The target is T cell receptor alpha variable 39, from Boreoeutheria.

Target sequence: MKKLLAMILWLQLDRLSGELKVEQNPLFLSMQEGKNYTIYCNYSTTSDRLYWYRQDPGKSLESLFVLLSNGAVKQEGRLMASLDTKARLSTLHITAAVHDLSATYFCAVD

Starting nanobody, numbered sequentially along the chain: QVQLVESGGGLVQAEGSLRLSCLVSGDTSVVLAMGWYRQAPGKQREFVARIMLDGYTKYADSVRGRFTISKDNSKKTLYLQMGSLQPEDTAVYYCRLLGRGVYWGQGTQVTVSS

Backbone model:
């Protein structure tokens, strides 16, 4: 059974200084090849831009998706992100996991 | 660990200009956003400007059109160009980095005289 890891970093944007608070779940995701998975990003205030980033092992951090409106959905290959601004929630859905999806995924809001 | 050091503050006349710098050192393998915040005496620290990894910028309404945030990745430096300064802009200005955690500099004083 092939283990695929997605590292989720809890990103805290402190509202004391006008920043937003973001929480990703799960923090670690052990994936089985061929299975579907979902990573959640909850944030604490209204935002007009939500980012998903990806960093492959040993490589630079890259922007993966930028979601700009309620109900937005974006897809790149096996990765699909959605945004619900009323629930203050974005999801990153992984369809039929493969080893090249093993990376660190970060969520941030503006 | 990440360390942020601000510089470029000082005393300036109203309607004058300053450029603040923030030098970043340490582990910069994850930098999602950088920004400037300020704190006037007796007030809460407030957002001034932010630049995201993709270059998107956001400004507080009170500084929009007068301040410009930018970065130079080769010099690991964040800038804030402040124009048309008013006494109300007097504050300690802080650099902030969102990476694997949240990091703050120690601040640089900006004083705007009439």

All structures and outcomes here are computed, not measured, and come from assessing the interface of each predicted complex.

With V102Q, in the binder's CDR3, affinity for the target is expected to stay put. The valine only grazes target Q12, and the glutamine finds no lasting partner. Elsewhere, binder S29 gains a backbone hydrogen bond to target L61 and binder K58 a salt bridge to target D48, with no net benefit, so the starting design remains the parent.

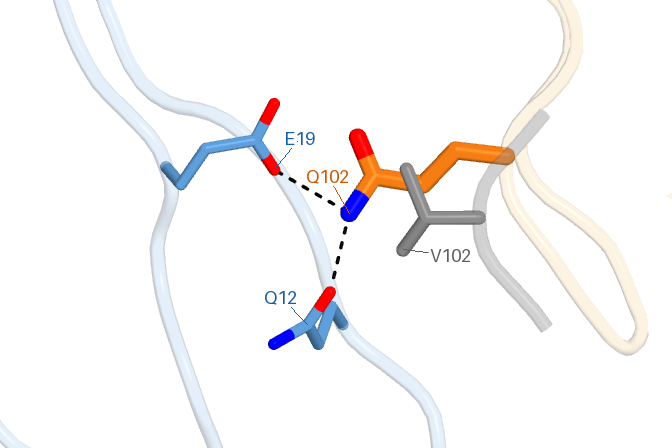
V102Q beside target Q12 and E19, with the old side chain in gray, the new one in orange and target residues in blue. These views use one predicted model apiece and draw its polar contacts as dashes; only those that persist from model to model count as bonds in the text.

For the binder carrying R100F, predicted association is disfavored relative to the parent. This CDR3 arginine merely brushes target L9 and Q55, yet with phenylalanine the binder cannot be placed reliably. Such light contacts do not explain the loss.

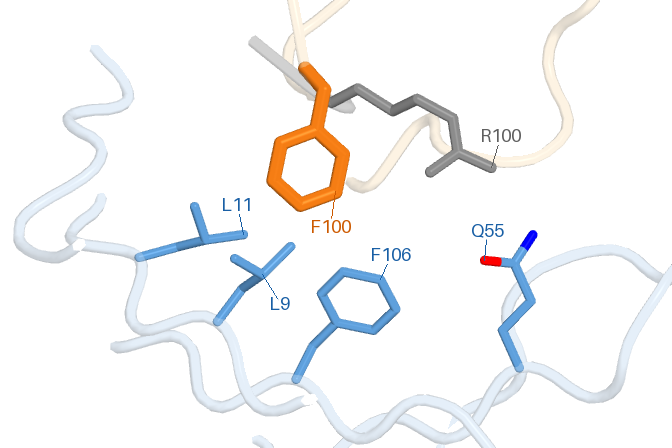
R100F with target L9, L11, Q55 and F106.

If R96Y is tested, it should come out level with the parent. The CDR3 arginine skims target L13 and D14, whereas the tyrosine rests against target L20, as does binder V102. The new hydrophobic contact seems an even trade, and the mutation is not kept.

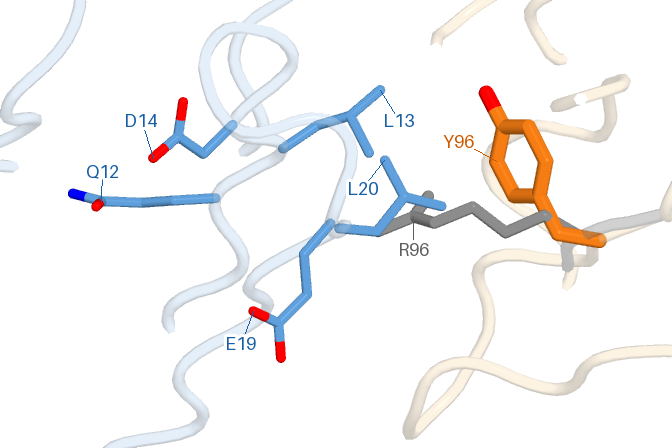
R96Y with target L13, D14 and L20.

G99D is predicted to lower affinity. The CDR3 glycine lies just within reach of target L9 and L11, and the aspartate mutant has no well-defined binding mode. A carboxylate may be unwelcome near two leucines, or the loop may need glycine's backbone freedom.

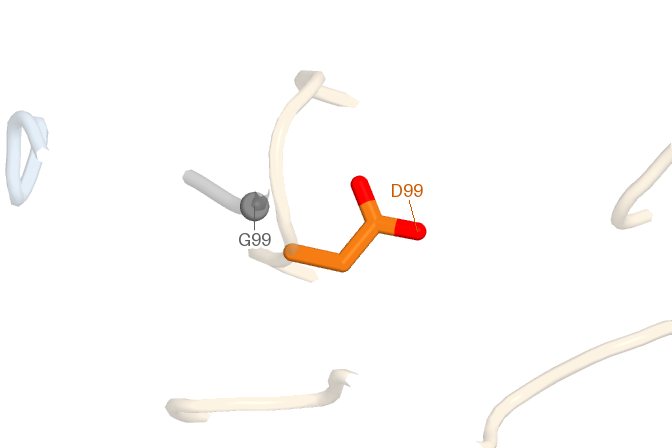
G99D, with no target residue near enough to be drawn.

With L53P, in CDR2, modelled association is less favorable than the parent's. The leucine sits against target Y53 and L61, while proline leaves the docking uncertain. Proline has less reach and restricts the backbone, and either could spoil the fit to this hydrophobic patch.

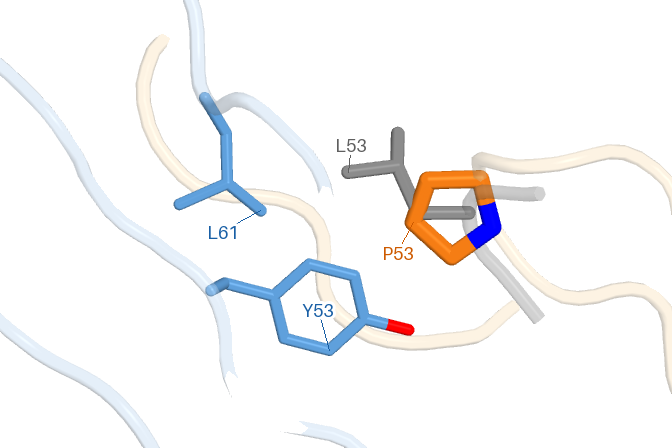
L53P with target Y53 and L61.

The D54Y mutant should come out behind the parent. This CDR2 aspartate forms a salt bridge with target R49 and both hydrogen-bonds to and leans on target Y51. With tyrosine no convincing arrangement emerges, so this mutant alone cannot separate the cost of lost polar contacts from that of added bulk.

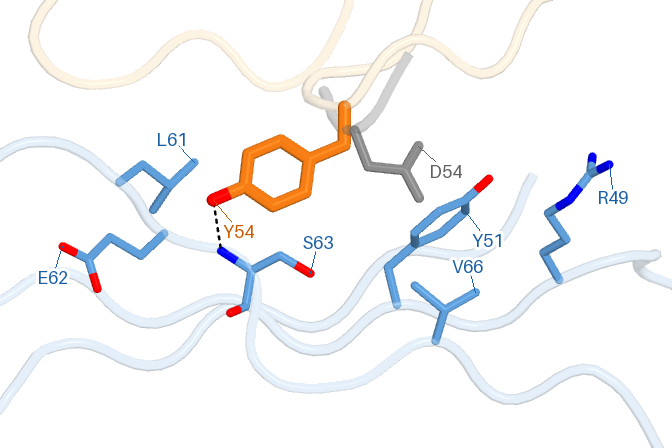
D54Y with target R49, Y51, S63 and V66.

With R100Y, affinity is expected to decrease. The arginine's glancing contacts with target L9 and Q55 again give way to an ill-defined complex. Since both aromatics fare poorly, arginine's charge or flexibility may matter to CDR3 in a way the contacts do not show.

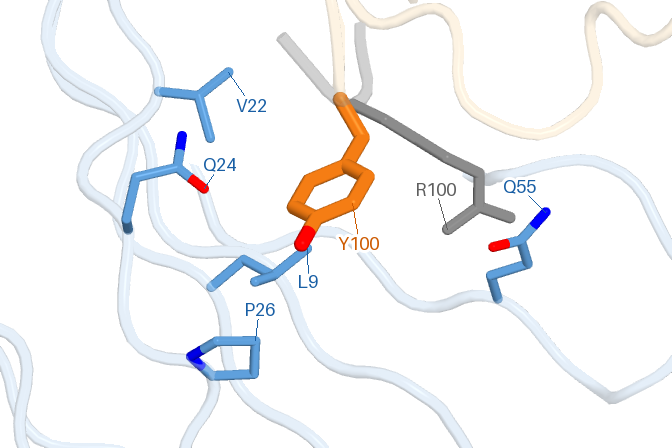
R100Y with target L9, V22, Q24 and Q55.

For the V30R mutant, computed association is disfavored relative to the parent. The CDR1 valine lies against target F106, and the arginine version finds no dependable orientation. A long, charged side chain is plausibly a poor substitute for a compact one beside that ring.

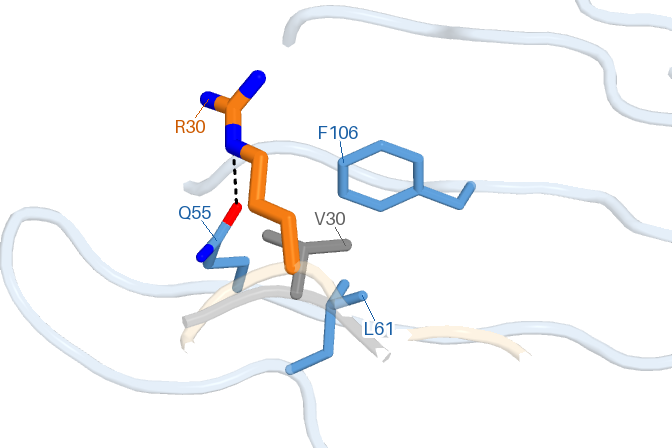
V30R with target Q55, L61 and F106.

If L32F is tested, it should come out ahead of the parent. In CDR1, phenylalanine meets the same target residues as leucine did, L11, Y53, L61 and F106, and may fill this largely nonpolar site more fully. Binder S29 also gains a backbone hydrogen bond with target L61, while binder V30 loses its packing against target F106. This mutant becomes the parent.

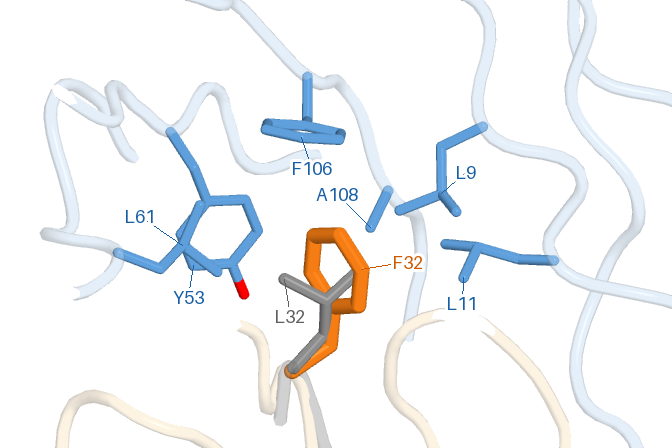
L32F with target L11, Y53, L61 and F106.

Adding L53V is expected to reduce affinity. The leucine now reaches target Y53, L61 and E62, but valine keeps only Y53, presumably because it is too short to span the patch. The hydrogen bond from binder D54 to target Y51 also goes, as does the contact of binder L98 with target L11.

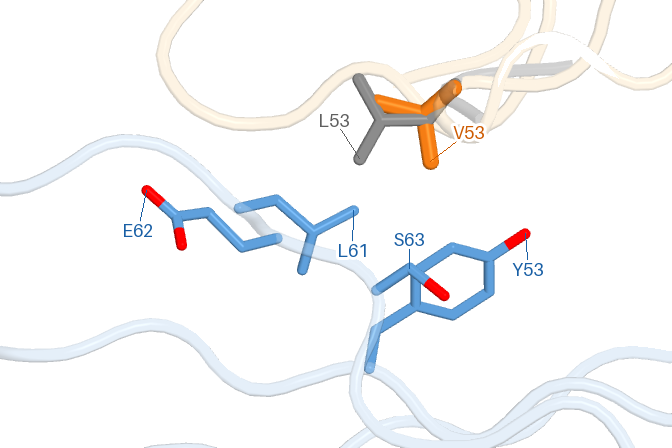
L53V with target Y53, L61, E62 and S63.

For the binder carrying K58Y, predicted association is strongly disfavored. In the parent this CDR2 lysine pairs with target D48, and with tyrosine the complex has no trustworthy geometry. A neutral ring cannot replace a salt bridge, which suggests that positive charge is useful here.

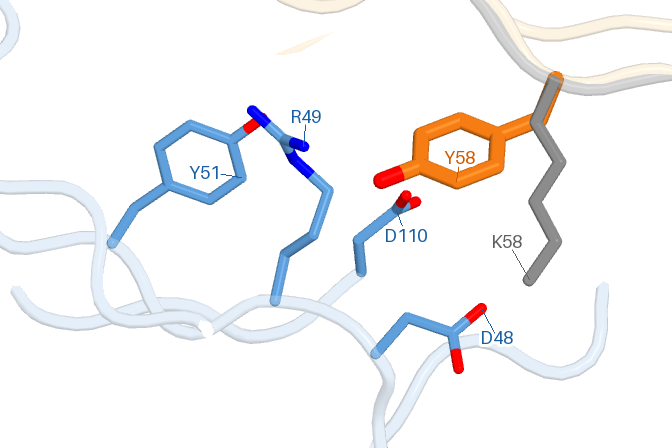
K58Y, laid onto the parent's pose, with target D48, R49, Y51 and D110.

V31P should fall far behind the parent. The valine makes only marginal contact with target L61, yet the proline mutant cannot be docked with confidence. Lost contact hardly accounts for that, and proline may instead distort CDR1 right beside binder F32.

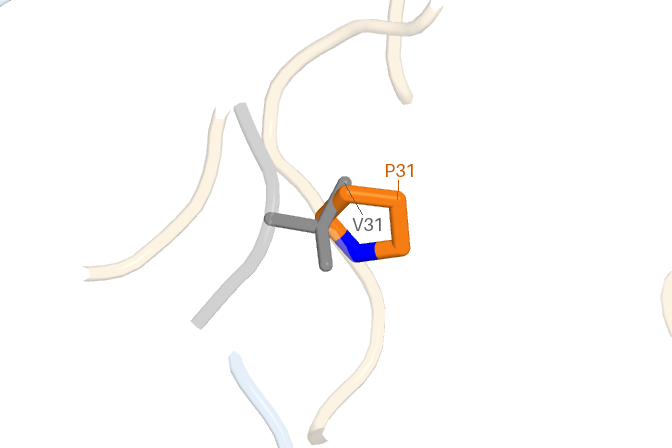
V31P, with no target residue close enough to show.

With F32I, affinity is predicted to stay about the same. Isoleucine holds on to target Y53 and L61 but gives up L11 and F106, and binder L98 also leaves target L11. In possible compensation, binder V30 returns to target F106 and binder Y56 meets target D110. An aromatic ring thus appears optional here, though the parent keeps F32.

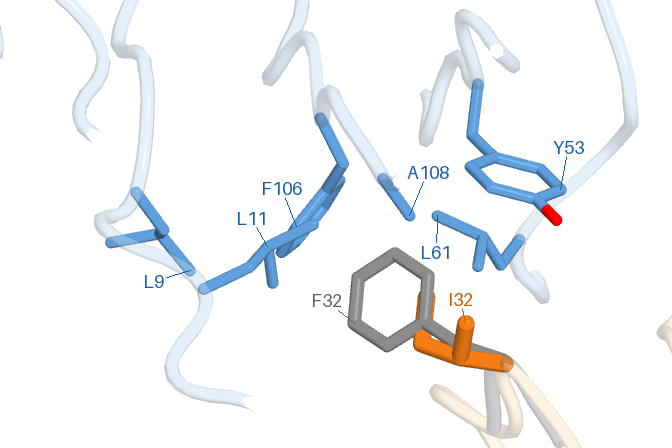
F32I with target L11, Y53, L61 and F106.

For the L98R mutant, predicted association is favored over the parent. The CDR3 leucine lies against target L11, whereas arginine hydrogen-bonds to the backbone of target V109 and D110, apparently outweighing the like charge of nearby target K21.

The binder also shifts, bringing its V30, F32 and V102 against target F106, A108 and D14, respectively. Binder S29 loses its backbone bond to target L61, binder F32 its contact with target L11, and binder R50 its salt bridge to target D110. The gain may therefore belong to the whole rearrangement. L32F+L98R is now the parent.

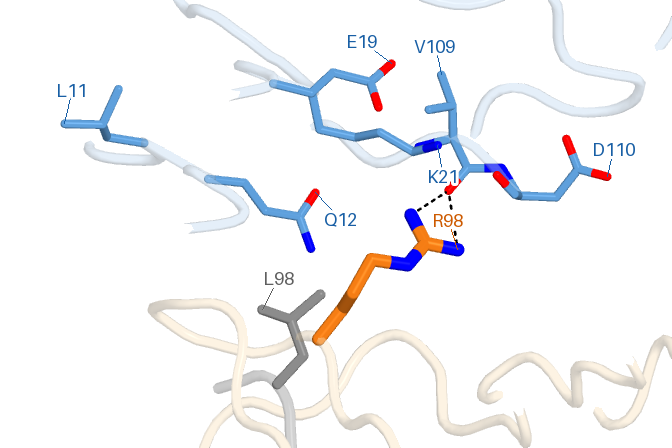
L98R with target L11, K21, V109 and D110.

If L53V is tested on this background, it should trail the parent. Valine again retains target Y53 and loses L61, and a restored salt bridge from binder R50 to target D110 does not make up for it. The same result in two parents strengthens the case for leucine's longer reach.

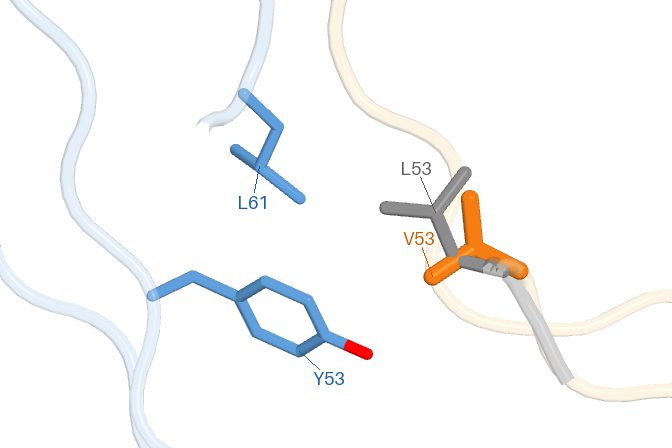
L53V with target Y53 and L61.

With D54F, affinity is expected to drop sharply. The aspartate's salt bridge to target R49 and hydrogen bond to Y51 are exchanged for packing across target Y51, Y53, S63, L64 and F65. The binder moves, gaining contacts that include a backbone hydrogen bond from its T57 to target R49, but losing the salt bridge from its R96 to target D14. Taken with D54Y, this suggests that a large ring fits here only at a cost, however much surface it touches.

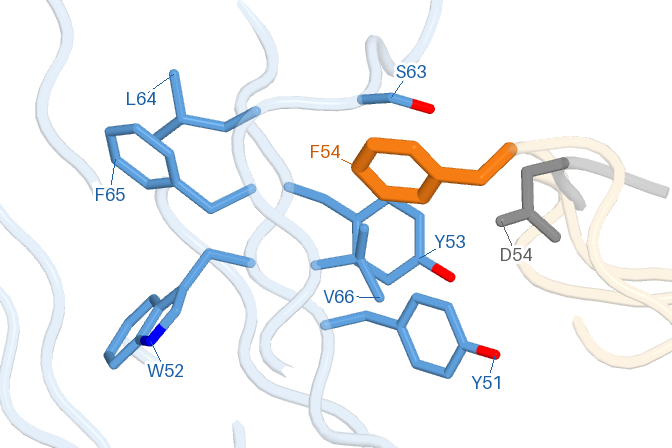
D54F with target Y51, Y53, S63, L64 and F65.

For the binder carrying D54P, modelled association is strongly favored over the parent. Proline gives up the same polar bonds to target R49 and Y51, and nestles against target Y51, S63 and V66. As the binder repositions, its L53 backbone hydrogen-bonds to target Y53, and its S29 meets target S60 and trades a backbone bond to target Q55 for one to L61. Binder V30 and F32 let go of target F106 and A108, respectively.

The aspartate's charge thus looks dispensable, which points to bulk as the trouble with the aromatics. Compact, rigid proline may hold CDR2 in a shape that suits this surface. L32F+D54P+L98R becomes the parent.

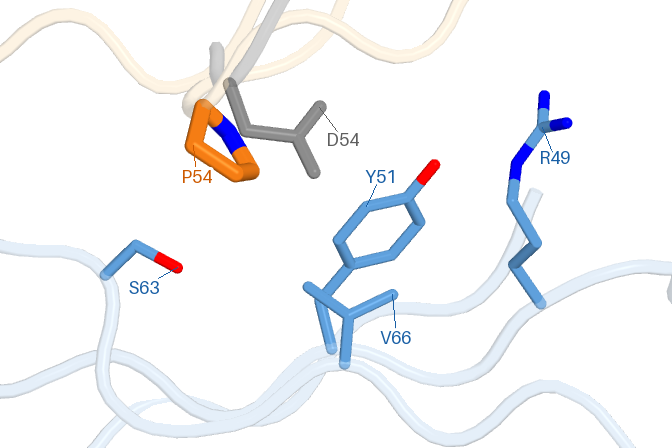
D54P with target R49, Y51, S63 and V66.

V30T should come out level with the parent. Valine and the similarly shaped threonine both just skirt target Q55 and L61, so the hydroxyl seems to have little to do. Binder S29 regains its bond to target Q55 and binder F32 its contact with target A108, but the mutation is not carried forward.

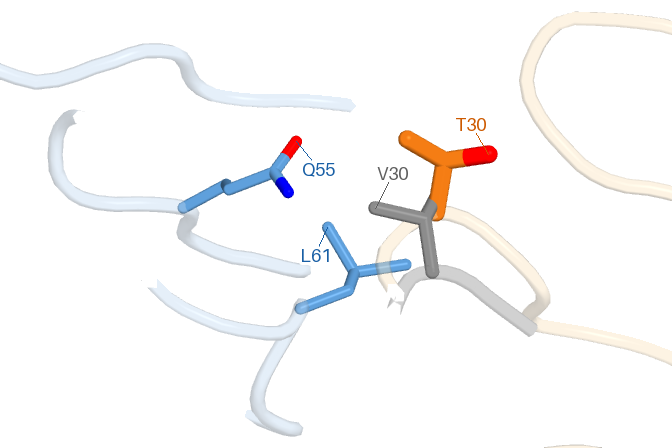
V30T with target Q55 and L61.

With Y56E, affinity is predicted to fall steeply. The CDR2 tyrosine spreads over target R49, Y51, V66 and L68, while glutamate offers a salt bridge to R49 and a hydrogen bond to Y51. The binder shifts, and among other changes its P54 leaves target Y51 and its T57 loses a backbone hydrogen bond to target R49. Charge pairing apparently cannot replace the ring's broad coverage, and Y56 stays.

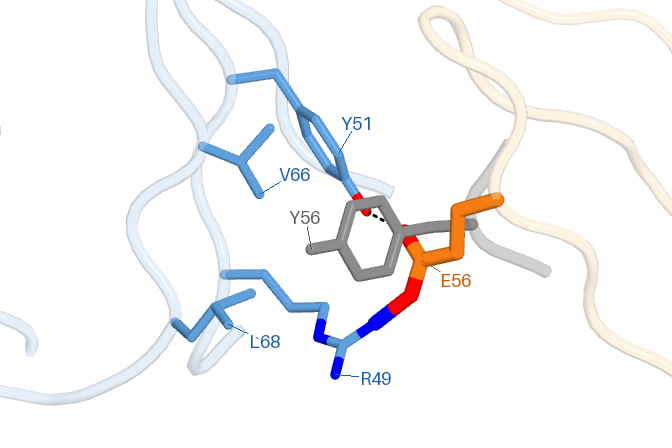
Y56E with target R49, Y51, V66 and L68.

The best design overall is L32F+D54P+L98R, which has a confidently modelled interface and is predicted to bind far better than the starting nanobody.

Final sequence: QVQLVESGGGLVQAEGSLRLSCLVSGDTSVVFAMGWYRQAPGKQREFVARIMLPGYTKYADSVRGRFTISKDNSKKTLYLQMGSLQPEDTAVYYCRLRGRGVYWGQGTQVTVSS

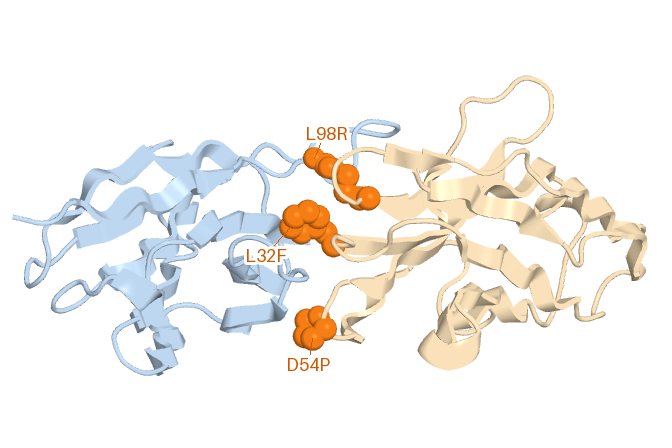
The final complex, with the target in pale blue, the binder in pale orange and side chains that differ from the start as orange spheres.

The predictions favor a binder that covers two neighboring patches with CDR1 and CDR2. Around target Y53 and L61, they call for a hydrophobic residue at binder position 32, either phenylalanine or isoleucine, and for leucine's reach at 53. Around target Y51 and V66, they prefer compact proline at binder position 54 and broad tyrosine at 56, with binder M52 alongside. Backbone hydrogen bonds from binder S29, L53 and T57 accompany this packing, and framework Y37, R45 and W104, never mutated here, gather around target L16.

The models also favor arginine at binder position 98, although its hydrogen bonds are not among the final complex's main contacts, and keeping the binder's K58 and R100. Threonine at 30, tyrosine at 96 and glutamine at 102 appear neutral where tried. The binder substitutions to avoid are aromatics at 54, 58 and 100, proline at 31 or 53, valine at 53, and the new charges of V30R, Y56E and G99D.